The target is a stress-response A/B barrel domain-containing protein from Actinomycetes.

Target sequence: MIHHLLFFWFRKDASQADVEEVLAGMRSFATIPAVKSLSISENRDFPETSAPFTHAAVLTFDDVVGRNTYLADDLHQAVRRKAMSVLGELRTISVDTGRAAESVARDESRAPDGFSS

Starting nanobody, numbered sequentially along the chain: QVQLVESGGGLVQAGGTLKLSCAASGSSISDRTLAWYRQAPGKQRELVASISPGGTTKYADSVKGRFTISKDNAENTLYLRMNSLKPEDTAVYYCKAEEESDGHFIFYWGQGTQVTVSS

Predicted complex (target, then binder):
């Protein structure tokens, strides 16, 4: 399973309408068949450790083919074009959690700082 | 890391011409996608024109045939030549540079230059 993570913040002078349009557009990625799950959240818990990013999104895919199909989808491309005029910064990371999930399950005896285990 | 400063705005009569400049400092513009945007009061900021690192240009339909985007990599400067100006072109014009590295996008904006077109 592939997790595709986005971290972003909005230009200070972006209007509330522009911000809402981008967020609504990102929520619509759930209608793309390759997208298995989607969440979009504000970064409220630990803003000092993740500045300047105010928002995170997590999308999941069965595999890399699914993630690449999403990236090429017309809906994704249209929302990306709008986001390019509204975002101040965007960081994207894709990871394969199949291997990581096995490692984390074996290390349940450790509690990392900043997480409830 | 890139600072952008627009200049060349002002008051011009309808049908007139202006040339905007965007001087970049801090790093080279040669490998970046560059763009001009504009924002009229109470409206969304809209793309006017863009130029890729390879020189491919795109224009909003409302300015096609009247405006020309160009760059000078040696001068580290982006330009917008605006011909046949109309009152609806009145806006603050912003220069934008995009930095991309390994899935990380940083968008740099100038502070804008006012263009006012009187009838």
């Amino acid at each position: 399973m592939i997790h595709h993570l986005l971290f972003f913040w909005f230009r200070k002078d972006a209007s509330q309408a522009d911000v809402e349009e981008v967020l609504a557009g990102m929520r619509s990625f759930a209608t793309i068949p390759a997208v298995k799950s989607l969440s979009i959240s504000e970064n409220r818990d630990f803003p000092e450790t993740s500045a300047p990013f105010t928002h995170a999104a997590v999308l999941t895919f069965d595999d890399v083919v699914g993630r690449n199909t999403y990236l090429a989808d017309d809906l994704h491309q249209a929302v990306r074009r709008k986001a390019m005029s509204v975002l101040g910064e965007l960081r994207t990371i894709s990871v394969d959690t199949g291997r990581a999930a096995e490692s984390v399950a074996r290390d349940e005896s450790r509690a990392p700082d900043g997480f409830s285990s | 890391q890139v600072q952008l400063v627009e200049s060349g705005g002002g008051l011009v009569q309808a049908g007139g011409t202006l040339k905007l400049s965007c001087a970049a400092s801090g790093s080279s513009i040669s490998d970046r996608t560059l763009a001009w945007y504009r924002q009229a009061p109470g409206k969304q900021r809209e793309l006017v024109a863009s130029i890729s690192p390879g020189g491919t240009t795109k224009y909003a339909d409302s300015v096609k045939g009247r405006f020309t985007i160009s760059k000078d990599n040696a001068e580290n400067t982006l330009y917008l030549r605006m011909n046949s100006l109309k009152p609806e072109d009145t806006a603050v014009y912003y220069c934008k540079a995009e930095e991309e590295s390994d899935g990380h996008f940083i968008f740099y904006w100038g502070q804008g230059t006012q263009v006012t077109v009187s009838s």

All structures and binding outcomes here come from a model, and none has been measured.

## Step 1: G103R and H104F

Both mutations fall in CDR3, the nanobody's third binding loop. The model cannot place the starting design reliably, so G103 and H104 have no assignable contacts. Introduce the pair and what you get is a decline in predicted binding. The new residues have no dependable contacts to explain it, and the starting sequence remains the working design.

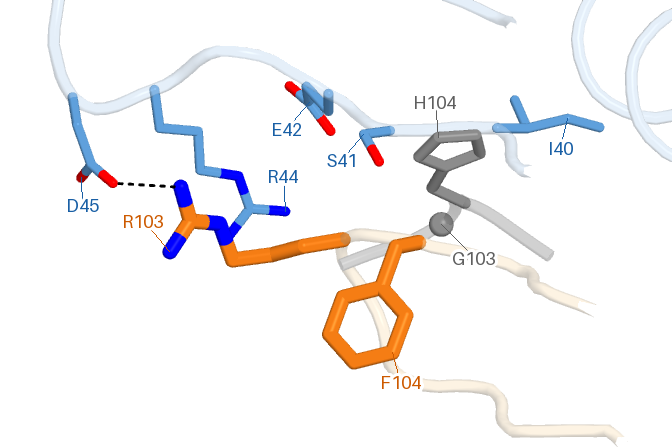
G103R and H104F near target I40, S41, E42, R44 and D45, with the old binder laid onto the new pose (old side chains gray, new ones orange, target residues blue). Throughout, dashed lines are the polar contacts of just the one model drawn; the description keeps to bonds found in a majority of the models.

## Step 2: I106Y

CDR3 residue I106, whose partners are unknown, trades a branched aliphatic side chain for an aromatic one. The model returns impaired binding. Placement stays uncertain, leaving the cause open, and I106 is kept.

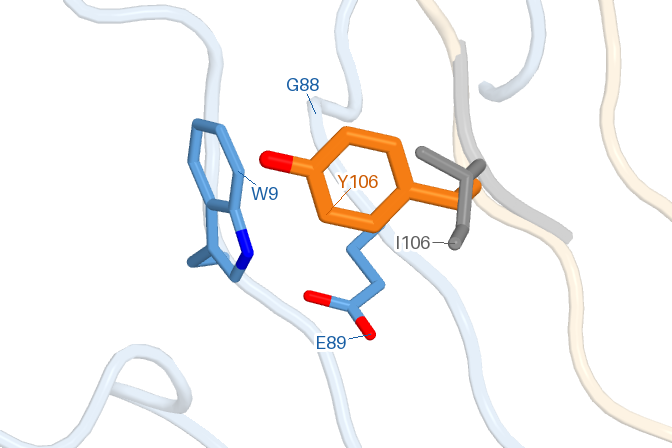
I106Y with target W9, G88 and E89.

## Step 3: F107L

Leucine removes the ring of CDR3 residue F107, which has no established contact, while keeping the position hydrophobic. On evaluation, the mutation hurts predicted binding. No trustworthy complex emerges to show why, and it is dropped.

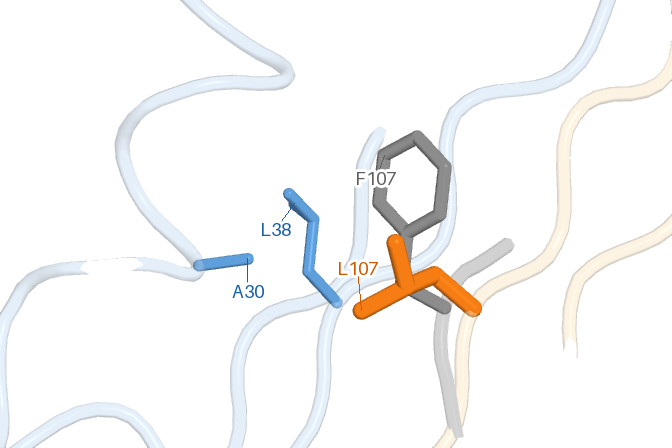
F107L near target A30 and L38, with the old binder superposed on the new pose.

## Step 4: K96L and F107S

The base of CDR3 loses a positive charge, and position 107 becomes small and polar. Neither original residue has a known partner. Following these mutations, computed binding is reduced. The variant cannot be placed with confidence, and the two effects cannot be separated. Neither mutation is kept.

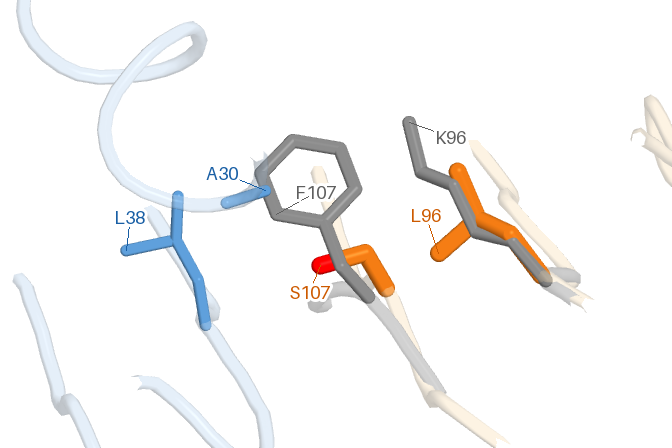
K96L and F107S near target A30 and L38, with the old binder laid onto the new pose.

## Step 5: H104I, I106R and F107L

Three CDR3 residues with undefined contacts change together, adding a positive charge at 106 and aliphatic groups nearby. Introducing them brings a decline in modelled binding. The geometry remains unresolved. F107L may contribute, since it is unfavorable alone, and the set is discarded.

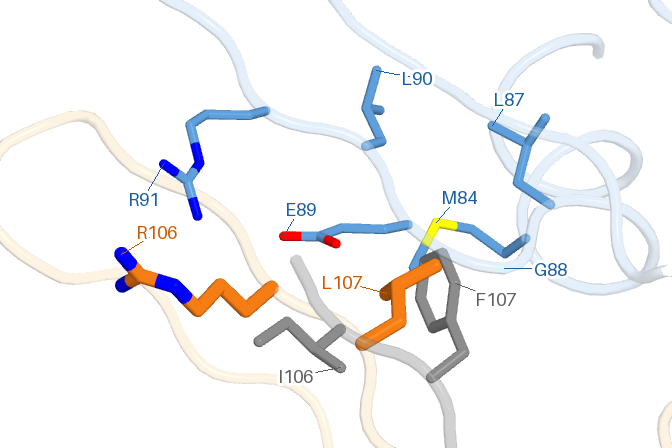
F107L and I106R with target M84, L87, G88, E89, L90 and R91.

## Step 6: K96I and H104Y

In CDR3, isoleucine replaces the charged K96 and tyrosine enlarges the ring at 104, both at positions without assigned partners. Model output for the pair is impaired binding. There is no reliable interface to interpret, and the working design stands.

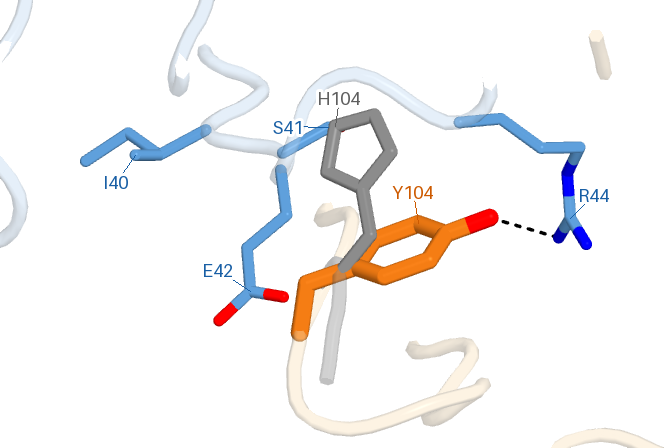
H104Y near target I40, S41, E42 and R44, with the old binder overlaid on the new pose.

## Step 7: S101T

CDR3 residue S101, with no known contact, keeps its hydroxyl and gains a methyl group. When evaluated, this neither helps nor hurts predicted binding appreciably. The nanobody's position is still undetermined, and serine stays.

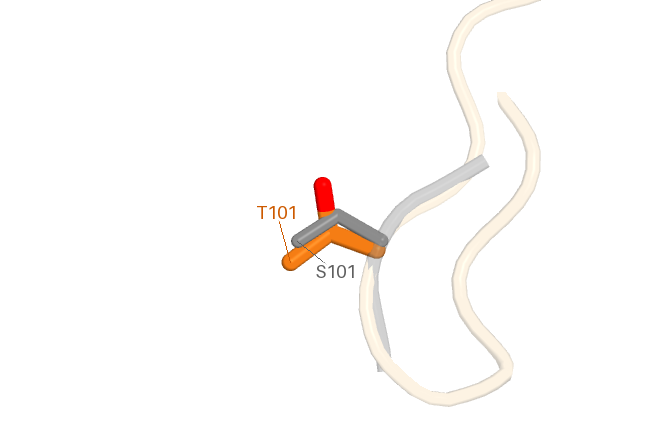
S101T, with no target residue close enough to draw.

## Step 8: D102A, F105S and F107Y

CDR3 loses an acid at 102 and a ring at 105, and gains a hydroxyl at 107. What the original residues touch is unknown. After these mutations, predicted binding is reduced. No credible contacts account for the loss, and all three are set aside.

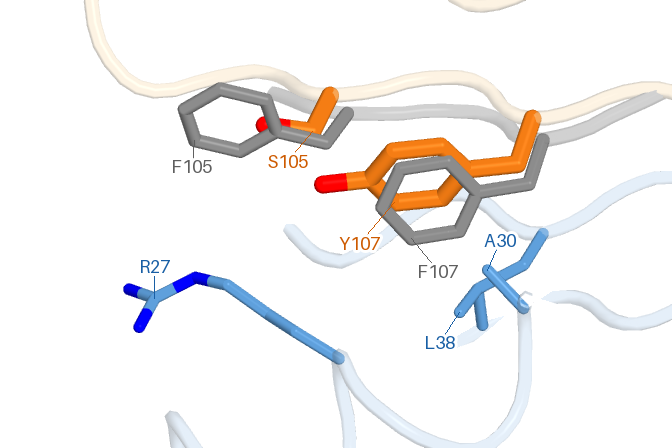
F107Y and F105S near target R27, A30 and L38, with the old binder laid onto the new pose.

## Step 9: G103A

Alanine adds a methyl group to CDR3 residue G103, which has no defined partner. Make this mutation and computed binding declines. Lost backbone flexibility is one possibility, but the complex is too uncertain to support that reading. Glycine is retained.

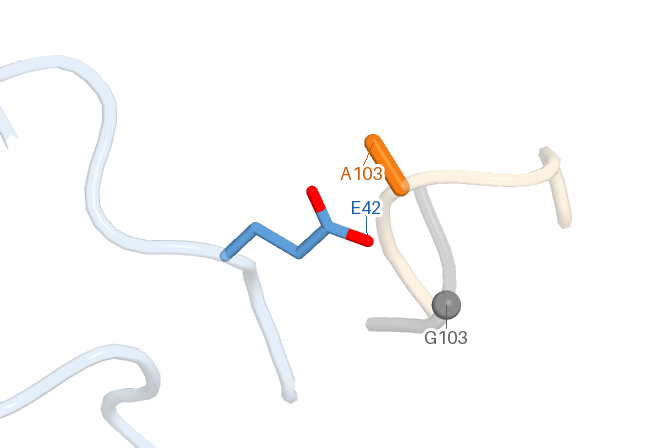
G103A near target E42, with the old binder superposed on the new pose.

## Step 10: K58N, G103E and F107A

CDR2 loses a positive charge at 58, while CDR3 gains an acid at 103 and sheds the ring at 107. None of the old residues has assignable contacts. The model reports improved binding, and this variant becomes the working design.

The nanobody now has an interpretable pose. Its E103 and A107 form backbone-to-backbone hydrogen bonds with target T92 and G88, respectively, while N58 makes no consistent contact. CDR3 thus appears to pair with the edge of a target β-strand. Alanine at 107 may let the backbones approach, but no mutation is isolated here, and the small serine in step 4 shows that shrinking this position is no guarantee.

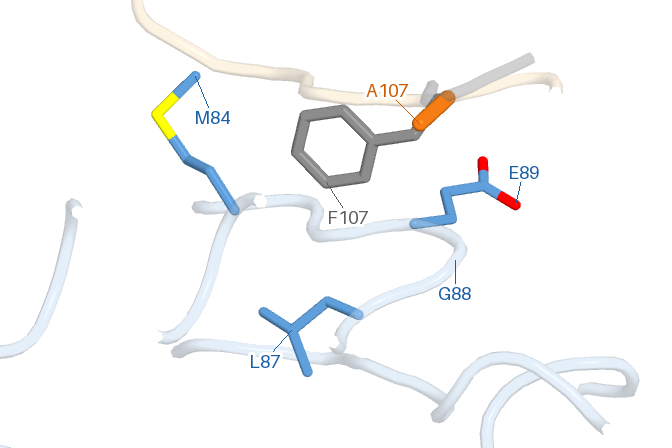
F107A with target M84, L87, G88 and E89.

## Step 11: F105W

In the working design, CDR3 residue F105 rests against target M84 and L90, and its backbone hydrogen-bonds to that of L90. Evaluation shows that tryptophan here helps predicted binding greatly, and it is carried forward.

W105 preserves those interactions and also reaches target L87 and E89. The larger indole probably covers more of the mostly hydrophobic patch where helix meets strand. As the only mutation, it can take the credit for this gain.

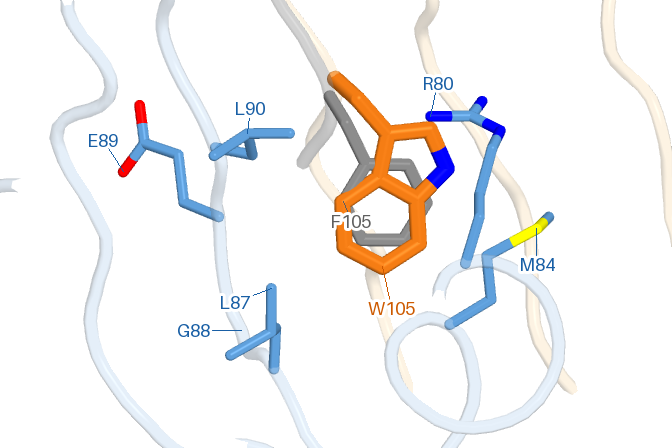
F105W with target R80, M84, L87, G88, E89 and L90.

## Step 12: R32Y and E103G

R32 in CDR1 has no persistent target contact. E103 in CDR3, which returns to glycine, bonds through its backbone to target T92. Following the pair, modelled binding is enhanced, and both enter the working design.

Y32 also lacks a stable partner, and G103 keeps the same backbone bond, so the contacts do not explain the gain. They do show that the bond to T92 needs no glutamate side chain.

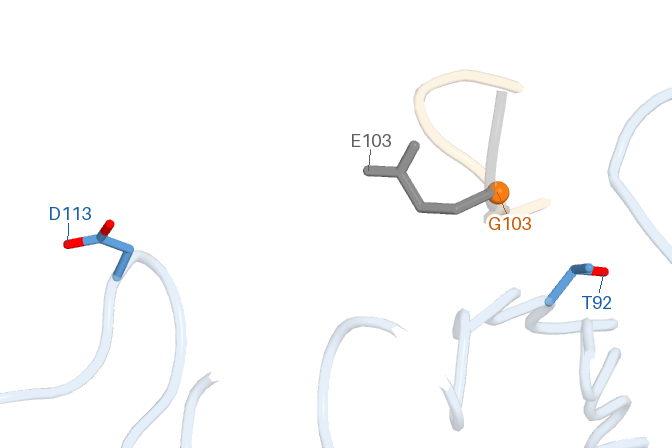
E103G with target T92 and D113.

## Step 13: H104Y and W105L

Nanobody H104 hydrogen-bonds to target E89 and lies against E89 and R91. Its neighbor W105 covers target M84, L87, E89 and L90 and pairs with the L90 backbone. Introduce tyrosine and leucine, and the result is a steep decline in predicted binding.

The model no longer settles on a pose. Leucine probably covers less of the patch, and tyrosine may not reproduce histidine's hydrogen bond, though either could dominate. Both are rejected.

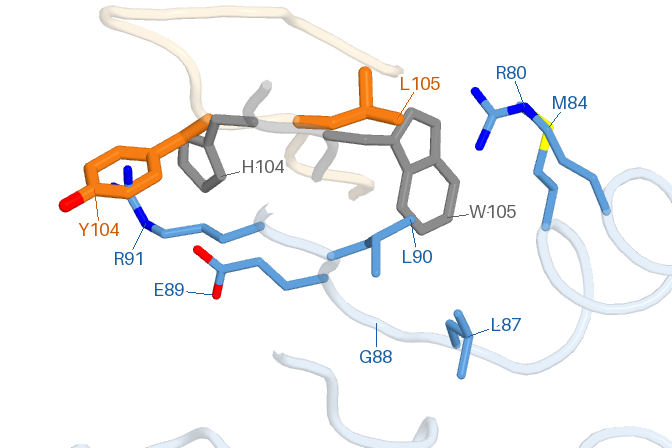
W105L and H104Y laid onto the earlier design's pose, with target R80, M84, L87, G88, E89, L90 and R91.

## Step 14: H104M and I106L

These CDR3 positions flank W105: H104 bonds to target E89 and touches R91, while I106 leans on E89. The model's output is severely impaired binding.

The variant has no reliable placement. Methionine lacks histidine's hydrogen-bonding ring, and leucine favors strand conformations less than β-branched isoleucine does, so either could plausibly disturb the pairing. The working design is unchanged.

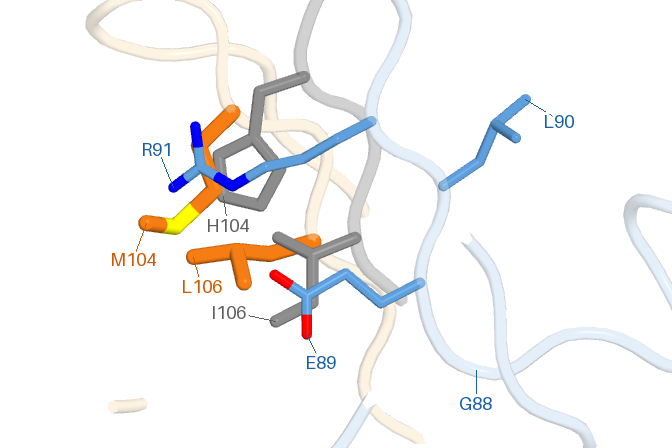
H104M and I106L overlaid on the earlier design's pose, with target G88, E89, L90 and R91.

## Step 15: P53I

P53 sits in CDR2 and makes no lasting contact with the target. Isoleucine is evaluated here and leaves predicted binding about the same. I53 finds no steady partner either, which likely explains the indifference. Proline stays.

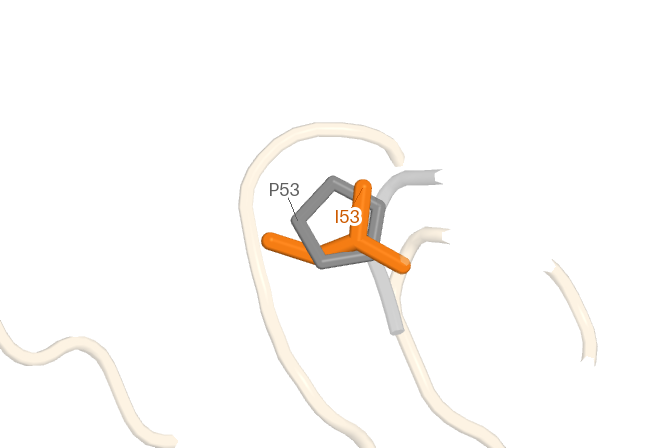
P53I, with no target residue near enough to be shown.

## Step 16: E100V and A107Y

In CDR3, E100 forms a salt bridge with target R80, and A107 pairs with the backbone of target G88. With both mutated, computed binding is sharply reduced.

Confidence in the pose is lost. Valine cannot form the salt bridge, and tyrosine may crowd the paired backbones, but their shares of the loss are unknown. Neither is carried forward.

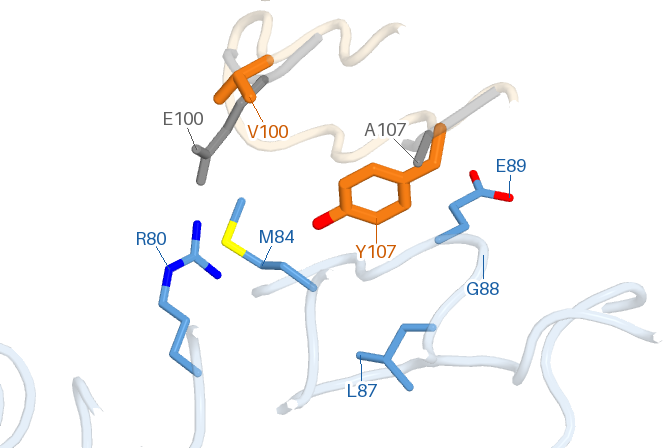
A107Y and E100V laid onto the earlier design's pose, with target R80, M84, L87, G88 and E89.

## Step 17: G103R, H104Y and A107S

Nanobody G103 and A107 make backbone bonds to target T92 and G88, while H104 engages target E89 and R91. Introducing the three mutations produces a large decline in predicted binding.

The new contacts cannot be assigned reliably. Arginine might be repelled by target R91, and the bond from H104 to E89 may go unreplaced, but neither idea is tested separately. The set is dropped.

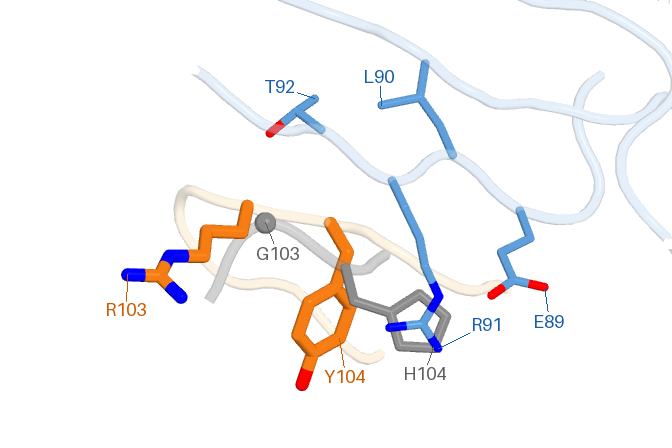
H104Y and G103R with target E89, L90, R91 and T92.

## The resulting design

The best design overall is the working design from step 12: QVQLVESGGGLVQAGGTLKLSCAASGSSISDYTLAWYRQAPGKQRELVASISPGGTTNYADSVKGRFTISKDNAENTLYLRMNSLKPEDTAVYYCKAEEESDGHWIAYWGQGTQVTVSS

It differs from the start by R32Y, K58N, F105W and F107A. Its predicted binding is far better, and the modelled interface is moderately confident.

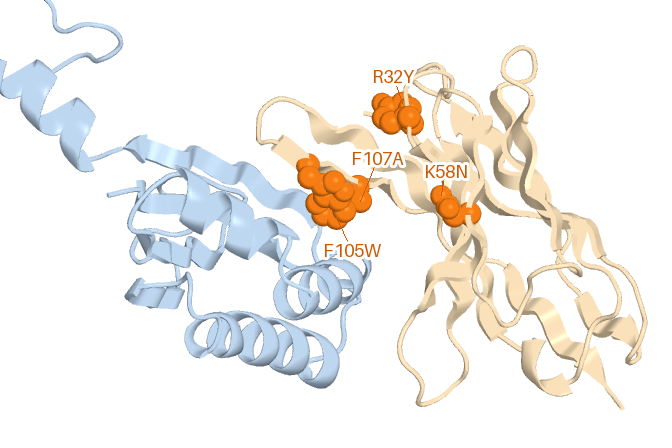
The whole final complex, with the target pale blue, the binder pale orange and side chains that differ from the start as orange spheres.

## What this target wants

The predictions favor a CDR3 that runs along the target strand from G88 to T92, with binder positions 103, 105 and 107 making backbone bonds to T92, L90 and G88. The clearest side-chain preference is tryptophan at 105, spread over target M84, L87, E89 and L90. The favored design also has an acid at 100 for target R80, a hydrogen-bonding histidine at 104 and isoleucine at 106 against target E89, glycine at 103 and alanine at 107. These preferences are less certain because they rest mostly on combined mutations.

Unchanged residues extend the modelled interface. Binder K96 hydrogen-bonds to the backbone of target M84. In the framework, Y37 and W109 touch target S85, and Q44 hydrogen-bonds to target E21 and K82. Binder R45 forms a salt bridge with target D13, although it also lies against the like-charged R11, which W109 contacts too.

The predictions argue against shrinking 105, placing bulk at 107, removing the charge at 100, or replacing K96, H104 or I106. Positions 32, 53 and 58 make no stable contact and show no clear side-chain requirement.